# Editing a nanobody against a Bradyrhizobium recombinase domain

The surface covered by this nanobody is mainly one helix, plus the loop and strand that follow it, on a resolvase/invertase-type recombinase catalytic domain-containing protein from Bradyrhizobium sp. CCBAU 53338. All structures and effects here come from comparing computationally predicted interfaces, and none was measured.

Target sequence: MTLSYDPQNSCAIYARVAHESTEEIDRQVAACAFRASELDREVHHLFVDNGASGMEIGPSLQRLLEMARFGSFGHLIVQDQVRLAKSVGLRIFVLTDLATAGVKVEMLSERTWPYEPNVFTPGLR

Starting nanobody: EVQLVESGGGLVQPGGSLRLSCAASDYPVSSIVNGWYRQAPGKGREFVAAITRFGTTLYADSVKGRFTISRDNSKNTVYLQMNSLRAEDTAVYYCAAHKPSRRIKMYWGQGTQVTVSS

Modelled complex:
Amino acid sequence: MTLSYDPQNSCAIYARVAHESTEEIDRQVAACAFRASELDREVHHLFVDNGASGMEIGPSLQRLLEMARFGSFGHLIVQDQVRLAKSVGLRIFVLTDLATAGVKVEMLSERTWPYEPNVFTPGLR
Amino acid sequence: EVQLVESGGGLVQPGGSLRLSCAASDYPVSSIVNGWYRQAPGKGREFVAAITRFGTTLYADSVKGRFTISRDNSKNTVYLQMNSLRAEDTAVYYCAAHKPSRRIKMYWGQGTQVTVSS
Repeated sequence: MTLSYDPQNSCAIYARVAHESTEEIDRQVAACAFRASELDREVHHLFVDNGASGMEIGPSLQRLLEMARFGSFGHLIVQDQVRLAKSVGLRIFVLTDLATAGVKVEMLSERTWPYEPNVFTPGLR
Repeated sequence: EVQLVESGGGLVQPGGSLRLSCAASDYPVSSIVNGWYRQAPGKGREFVAAITRFGTTLYADSVKGRFTISRDNSKNTVYLQMNSLRAEDTAVYYCAAHKPSRRIKMYWGQGTQVTVSS
């Protein structure tokens, strides 16, 4: 199946680890990419912060938020909420900014994340 | 281009075992992320298992402890060992792969049928 590029159907992935690990980044990206494929979405944007604590907005997350505000993609897939930010306050800020931009956020949260994508995070569209 | 060919499907009794193979060509399996999906009649495509370039494995909860994914670089082949098979494992199993890149394109095999029936 080949999808024409349309920012609203376009998907981004965000991956982050606190300590540099290409292996763990590869694992997060793979999990998110397989989920994107289950949803029949192409991944056109990959954002990685390899070695960022999550207590501040890392450089790739900053670019992600900027591109979201410009409508560059309509969907974001991450492993879980902590990947977006470790700080609860920062996480709420990031999720609110993405929702304002119209980006739907999909979280894999291994096994608290339901297989029905709209159940757990209703404000993240 | 990554070309993927699955084999090893068949009919098996509940509790039985099967081993699926996914032979890759035109690209080394050591340099891609490989996975297996399945699709039962009337259902959506479901992730089953994956193995990364670094050998890290991922499994759906429904198959953990029963299925094992592995890779043989010398044969350029990825395997899915399926043990303790159940009727709900009946599906067409698809091999899938992607290259690590900023834009991710999935490559798919044609599928192999697995039927678990007494």

Residues are numbered sequentially along each chain, without an antibody numbering scheme. Every edit was made in the nanobody, and the starting design was the first lead.

## 1. Arg53Asn + Phe54Gly + Leu58Ile

This CDR2 candidate was predicted to bind more weakly than the start. Arg53 had formed a salt bridge with target Asp26, Phe54 had covered target Thr22, Glu23 and Asp26, and Leu58 had rested on target Arg27, Ala30 and Ala31. Losing a charge and a ring plausibly hurt, although the candidate could not be placed reliably.

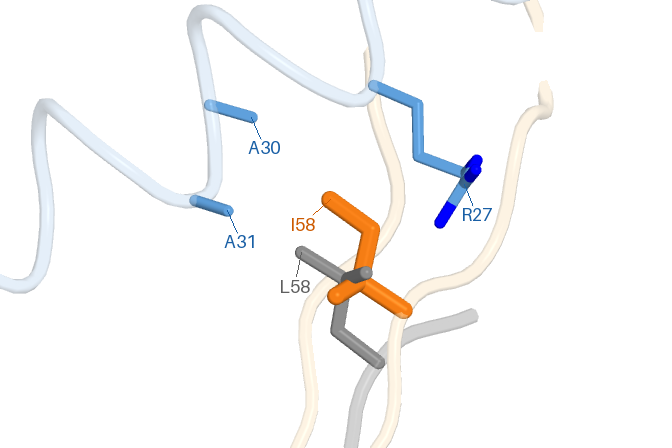
Leu58Ile beside target Arg27, Ala30 and Ala31, with the old side chain gray, the new one orange and target residues blue. Dashes in these pictures mark polar contacts in a single prediction; the discussion ignores those that don't recur across predictions.

## 2. Thr56Ser + Arg102Thr

Predicted affinity fell with this pair. Thr56 had hydrogen-bonded to target Glu23 and leaned on target Arg27, while Arg102 in CDR3 only grazed the target. Serine keeps the hydroxyl but lacks a methyl group, so packing may have suffered. The new contacts were uncertain.

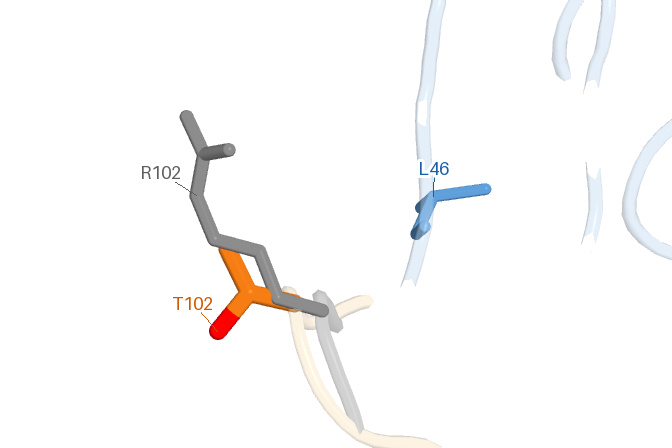
Arg102Thr near target Leu46.

## 3. Gly35Thr + Arg53Tyr + Ser101Glu

These edits were expected to hurt. Gly35 in CDR1 and Ser101 in CDR3 had only brushed target Phe34 and Leu46, respectively. No dependable pose emerged, but tyrosine cannot reproduce Arg53's charge pairing with target Asp26, which is one possible cause.

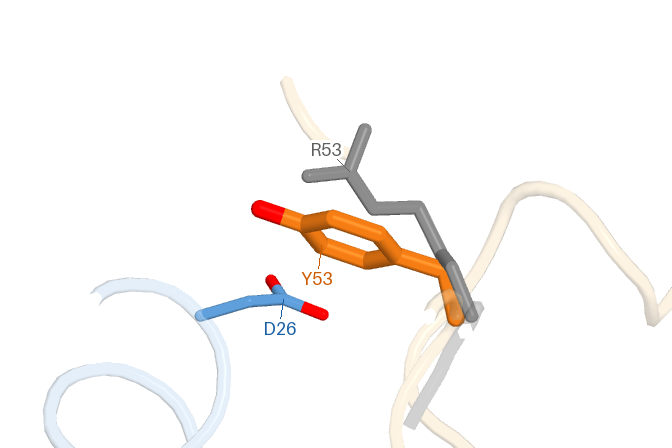
Arg53Tyr and target Asp26, with the variant laid onto the earlier pose.

## 4. Phe54Leu + Arg102Ser

Predicted binding was weaker, and the binding geometry was unresolved. Since Arg102 had been peripheral, suspicion falls on position 54, where leucine offers less flat surface than phenylalanine to target Thr22, Glu23 and Asp26.

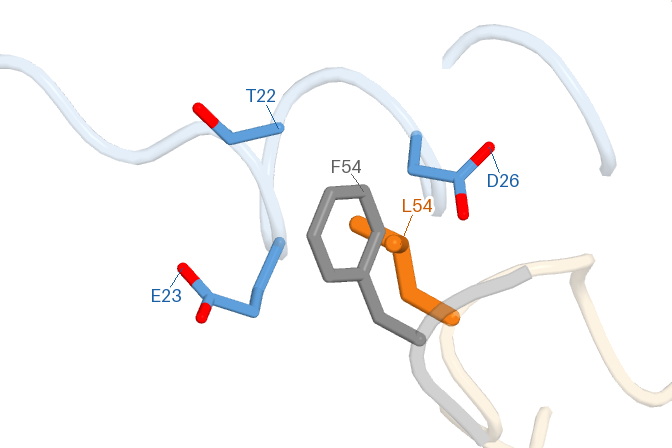
Phe54Leu beside target Thr22, Glu23 and Asp26.

## 5. Arg53Lys + Arg103Val

This combination was expected to reduce affinity. Arg103 in CDR3 had lain against target His44 and hydrogen-bonded to it, a bond that valine's side chain cannot make. Lysine kept the charge at 53 but may reach target Asp26 less well. Without a trustworthy pose, both explanations remained tentative.

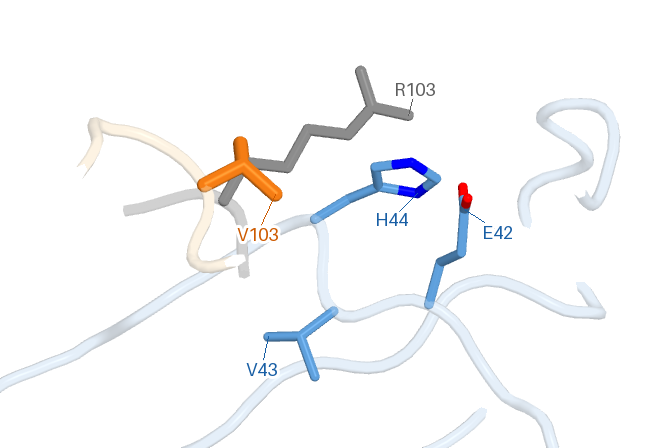
Arg103Val superimposed on the earlier pose, near target Glu42, Val43 and His44.

## 6. Arg53Lys + Tyr59Lys + Ile104Arg

The candidate was predicted to bind more weakly. Ile104 in CDR3 had nestled against target Ala33 and Val43, with a backbone hydrogen bond to the latter, whereas Tyr59 in CDR2 had no consistent contact. A long, charged arginine probably suits that nonpolar spot poorly, but the salt-bridging residue at 53 also changed and the new pose was unclear.

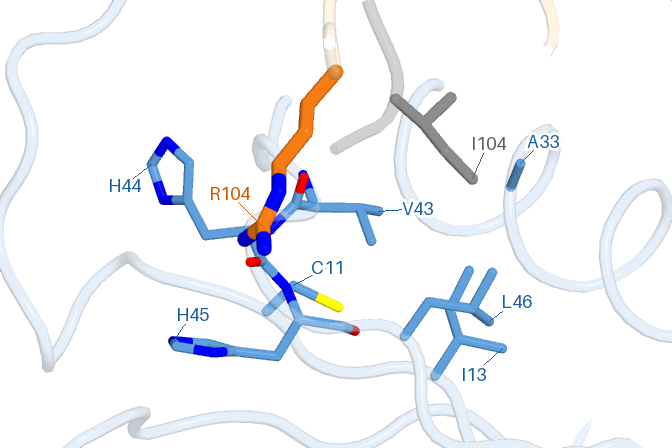
Ile104Arg overlaid on the earlier pose, among target residues including Ile13, Ala33, Val43 and Leu46.

## 7. Phe54Tyr + Thr56Ile + Tyr59Ser

Predicted affinity fell after these CDR2 edits. Isoleucine removed the hydroxyl available to target Glu23, while tyrosine added one to the ring lying over the start of the helix. Either could have disturbed the fit, and the model was too uncertain to say which.

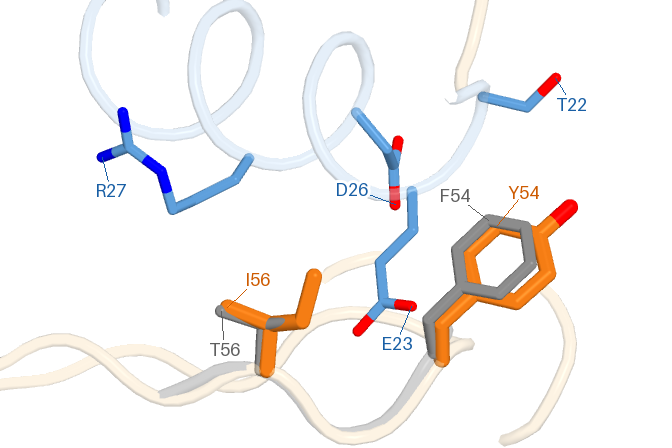
Phe54Tyr + Thr56Ile laid onto the earlier pose, with target Thr22, Glu23, Asp26 and Arg27.

## 8. Val33Thr + His98Asn

This pair was expected to hurt binding. Val33 in CDR1 had pressed against target Ala30 and Phe34, and His98 in CDR3 had skimmed the same patch. Small polar side chains may be a poor match for this hydrophobic face, though no reliable pose was available to confirm it.

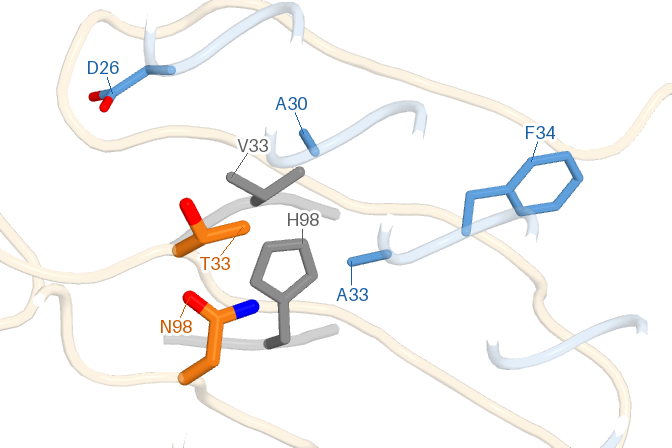
Val33Thr + His98Asn near target Asp26, Ala30, Ala33 and Phe34.

## 9. Gly35Gln + Thr56Asn

Predicted binding was weaker, so the starting design remained the current lead. Glutamine may have crowded the space between Gly35 and target Phe34, and asparagine may have fitted target Glu23 and Arg27 less well than threonine. The candidate's own contacts could not be established.

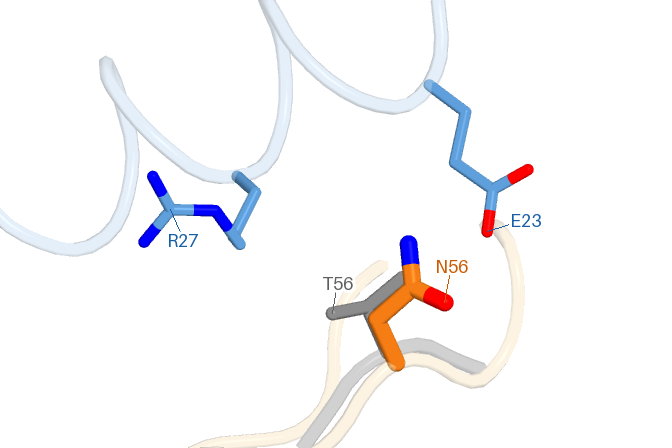
Thr56Asn overlaid on the earlier pose, beside target Glu23 and Arg27.

## 10. His98Met + Met106Phe

This CDR3 candidate was predicted to bind more tightly and became the current lead. Where His98 had made only glancing contact, Met98 packed against target Ala30 and Ala33. Phe106 retained the old methionine's contacts with target Phe34 and Ser37 and added target Ala33.

Alanines leave shallow, nonpolar spaces on a helix, and a flexible methionine and a broad ring plausibly covered them better. The edits arrived together, so neither can take sole credit.

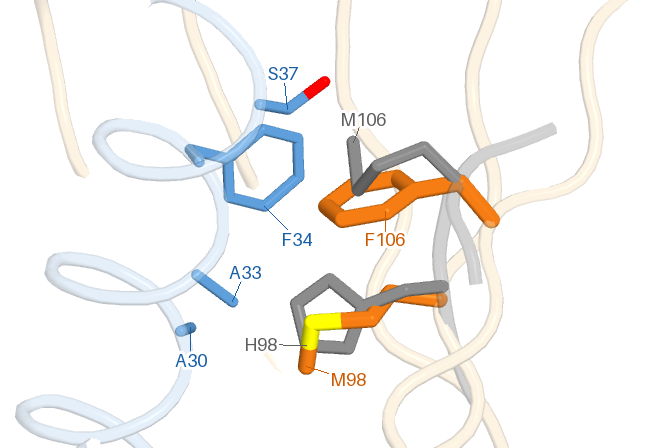
His98Met + Met106Phe against target Ala30, Ala33, Phe34 and Ser37.

## 11. Val33Ala + Thr52Asn + Ser101Gly

Predicted affinity fell sharply against the new lead. Val33 had contacted target Ala30 and Phe34, while Thr52 in CDR2 and Ser101 had scarcely reached the target. Reduced packing or a looser CDR3 might have contributed, but there was no credible pose, and the old contacts do not explain so large a drop.

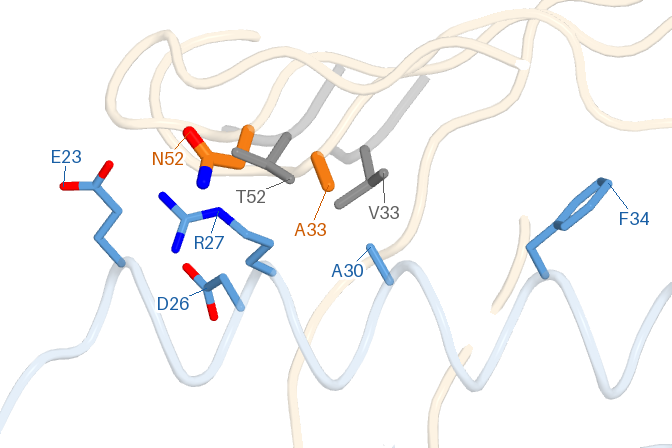
Val33Ala + Thr52Asn near target Glu23, Asp26, Arg27, Ala30 and Phe34.

## 12. Asn34Val + Ala50Leu

These edits were expected to enhance affinity, and both were carried forward. Ala50 in CDR2 had contacted target Phe34, and leucine also reached target Ala30, while binder Leu58 lost its contact with that alanine. Binder position 34 in CDR1 stayed marginal to the interface. Extra nonpolar coverage from Leu50 is a reasonable explanation, though valine might have helped indirectly by supporting the nanobody's strand.

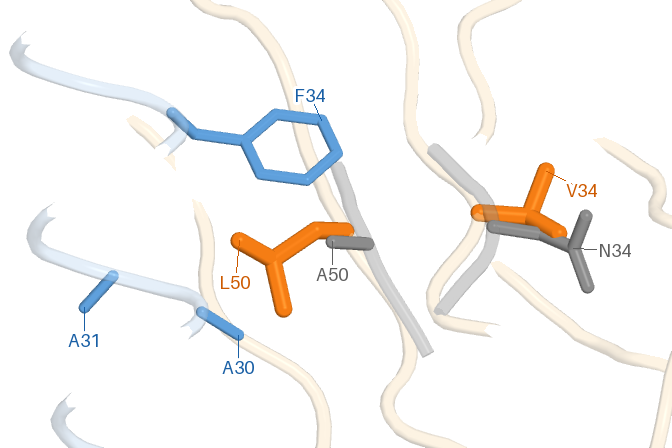
Asn34Val + Ala50Leu beside target Ala30, Ala31 and Phe34.

## 13. Phe54Leu + Leu58Gln

The candidate was predicted to bind far more weakly than the current lead. It gave up the ring over target Thr22, Glu23 and Asp26 and put a polar amide where Leu58 had met target Ala31. Its placement was uncertain, but the result agreed with candidate 4 in suggesting that leucine is a poor substitute for Phe54.

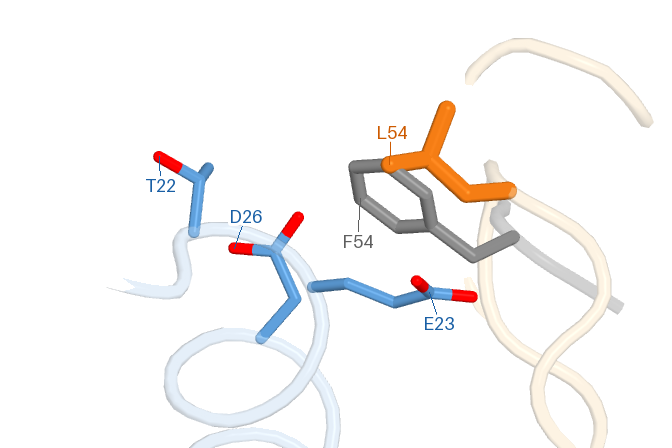
Phe54Leu with target Thr22, Glu23 and Asp26.

## 14. Leu50Val + Arg53Leu + Arg102Gly

This set was expected to reduce affinity greatly. It shortened the side chain facing target Ala30 and Phe34, removed the charge paired with target Asp26, and put a flexible glycine at the rim near target Leu46. The lost salt bridge is a likely contributor, although no settled pose separated the effects.

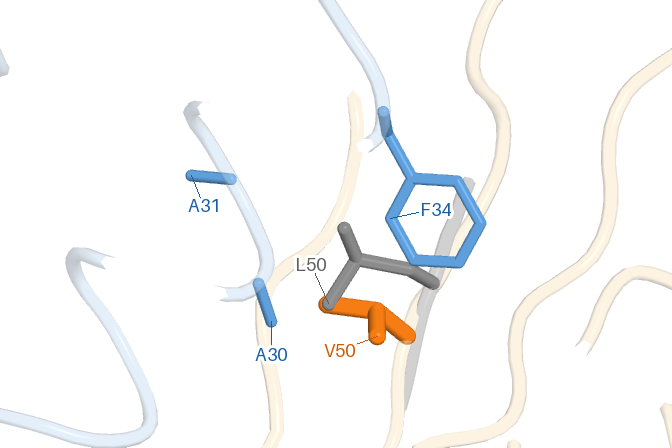
Leu50Val near target Ala30, Ala31 and Phe34.

## 15. Val33Ala + Leu50Ala + Pro100Arg

Predicted affinity rose, making this the current lead. Pro100 in CDR3 had hardly touched target Asp26, whereas Arg100 lay against target Val29 and Leu46. Those partners are nonpolar, which suggests that arginine's long hydrocarbon stem was useful.

The binder alanines at 33 and 50 kept contact with target Phe34 but let go of target Ala30. Binder Leu58 regained that alanine, and framework Tyr37 gained packing against target Ser37. Val33Ala had also appeared in candidate 11, and Leu50Ala reversed part of candidate 12, so the preferred size at these positions may depend on the accompanying edits.

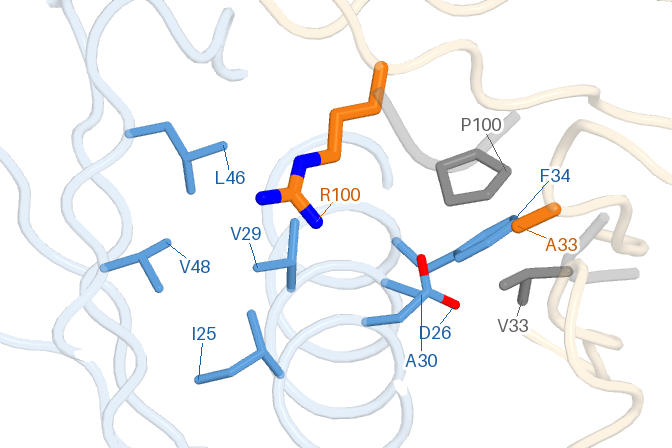
Val33Ala + Pro100Arg among target residues including Asp26, Val29, Ala30, Phe34 and Leu46.

## 16. Ala33Phe + Ala50Leu + Thr57Leu

Predicted binding was much weaker. Both binder alanines had faced target Phe34, while Thr57 in CDR2 had no persistent contact. Leu50 had been accommodated earlier, so crowding from the new ring, alone or with leucine, seems more likely than a problem with leucine itself. The pose was too doubtful to verify this.

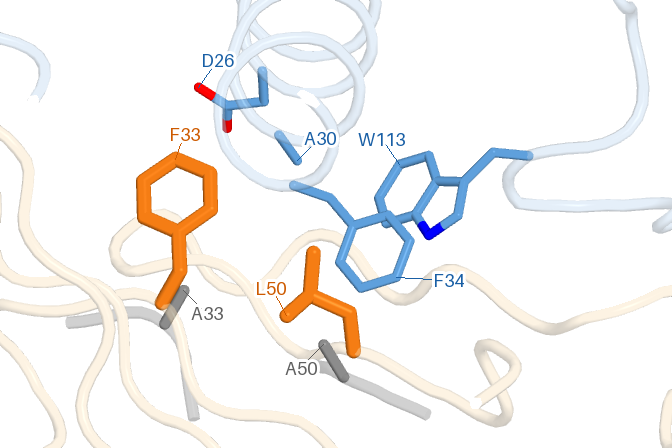
Ala33Phe + Ala50Leu with target Asp26, Ala30, Phe34 and Trp113.

## 17. Ala33Phe + Thr57Leu + Arg100Pro

These edits were expected to hurt considerably. Proline removed the long side chain that had reached target Val29 and Leu46, and phenylalanine again added bulk opposite target Phe34. The new contacts were unresolved, and because Thr57Leu accompanied Ala33Phe both times, its role cannot be excluded.

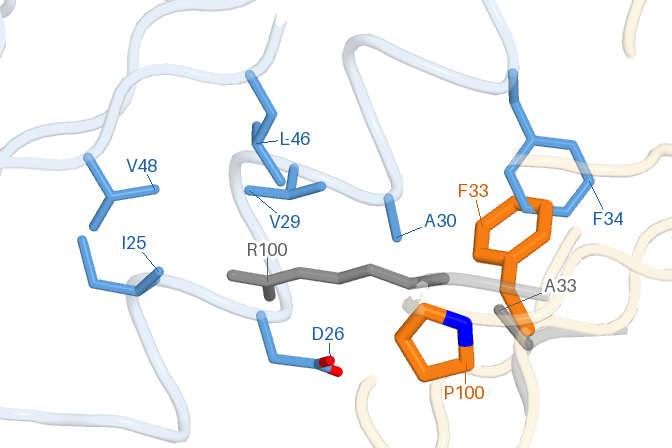
Ala33Phe + Arg100Pro laid onto the earlier pose, near target residues including Val29, Ala30, Phe34 and Leu46.

## What this target wants from a binder

Candidate 15 was the best overall, with a confidently modelled interface and much stronger predicted binding than the start. Its net edits were Val33Ala + Asn34Val + His98Met + Pro100Arg + Met106Phe.

Final nanobody: EVQLVESGGGLVQPGGSLRLSCAASDYPVSSIAVGWYRQAPGKGREFVAAITRFGTTLYADSVKGRFTISRDNSKNTVYLQMNSLRAEDTAVYYCAAMKRSRRIKFYWGQGTQVTVSS

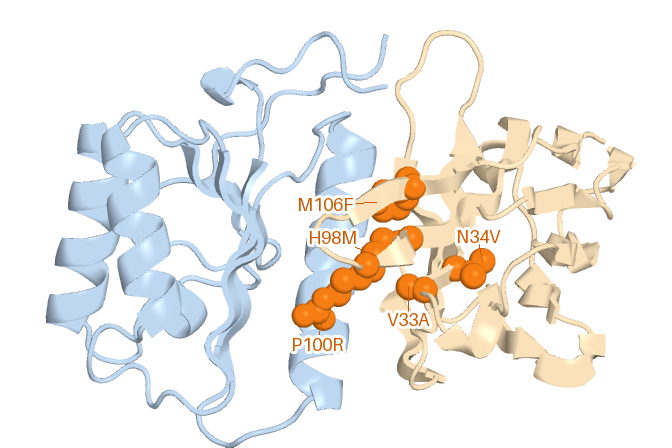
The final complex, with the target pale blue, the binder pale orange and side chains that differ from the start as orange spheres.

The predictions favor nonpolar coverage of target Ala30, Ala31, Ala33 and Phe34. Binder Leu58, Met98, Ile104 and Phe106 supplied it, alongside small or aliphatic residues at 33 and 50. A long side chain at binder position 100 extended the interface to target Val29 and Leu46.

Around that core, they favor keeping binder Arg53 opposite target Asp26, Phe54 over the start of the helix and Thr56 against target Arg27. At the other end, the unedited framework residues Tyr37 and Phe47 covered target Phe34 and Glu38, and binder Arg45 paired with target Asp40.

They disfavor replacing binder Arg53 or Phe54, placing an aromatic ring at 33, enlarging Gly35, and putting polar or charged side chains at 33, 58 or 104. Every candidate combined several edits, so these position-level preferences remain inferences.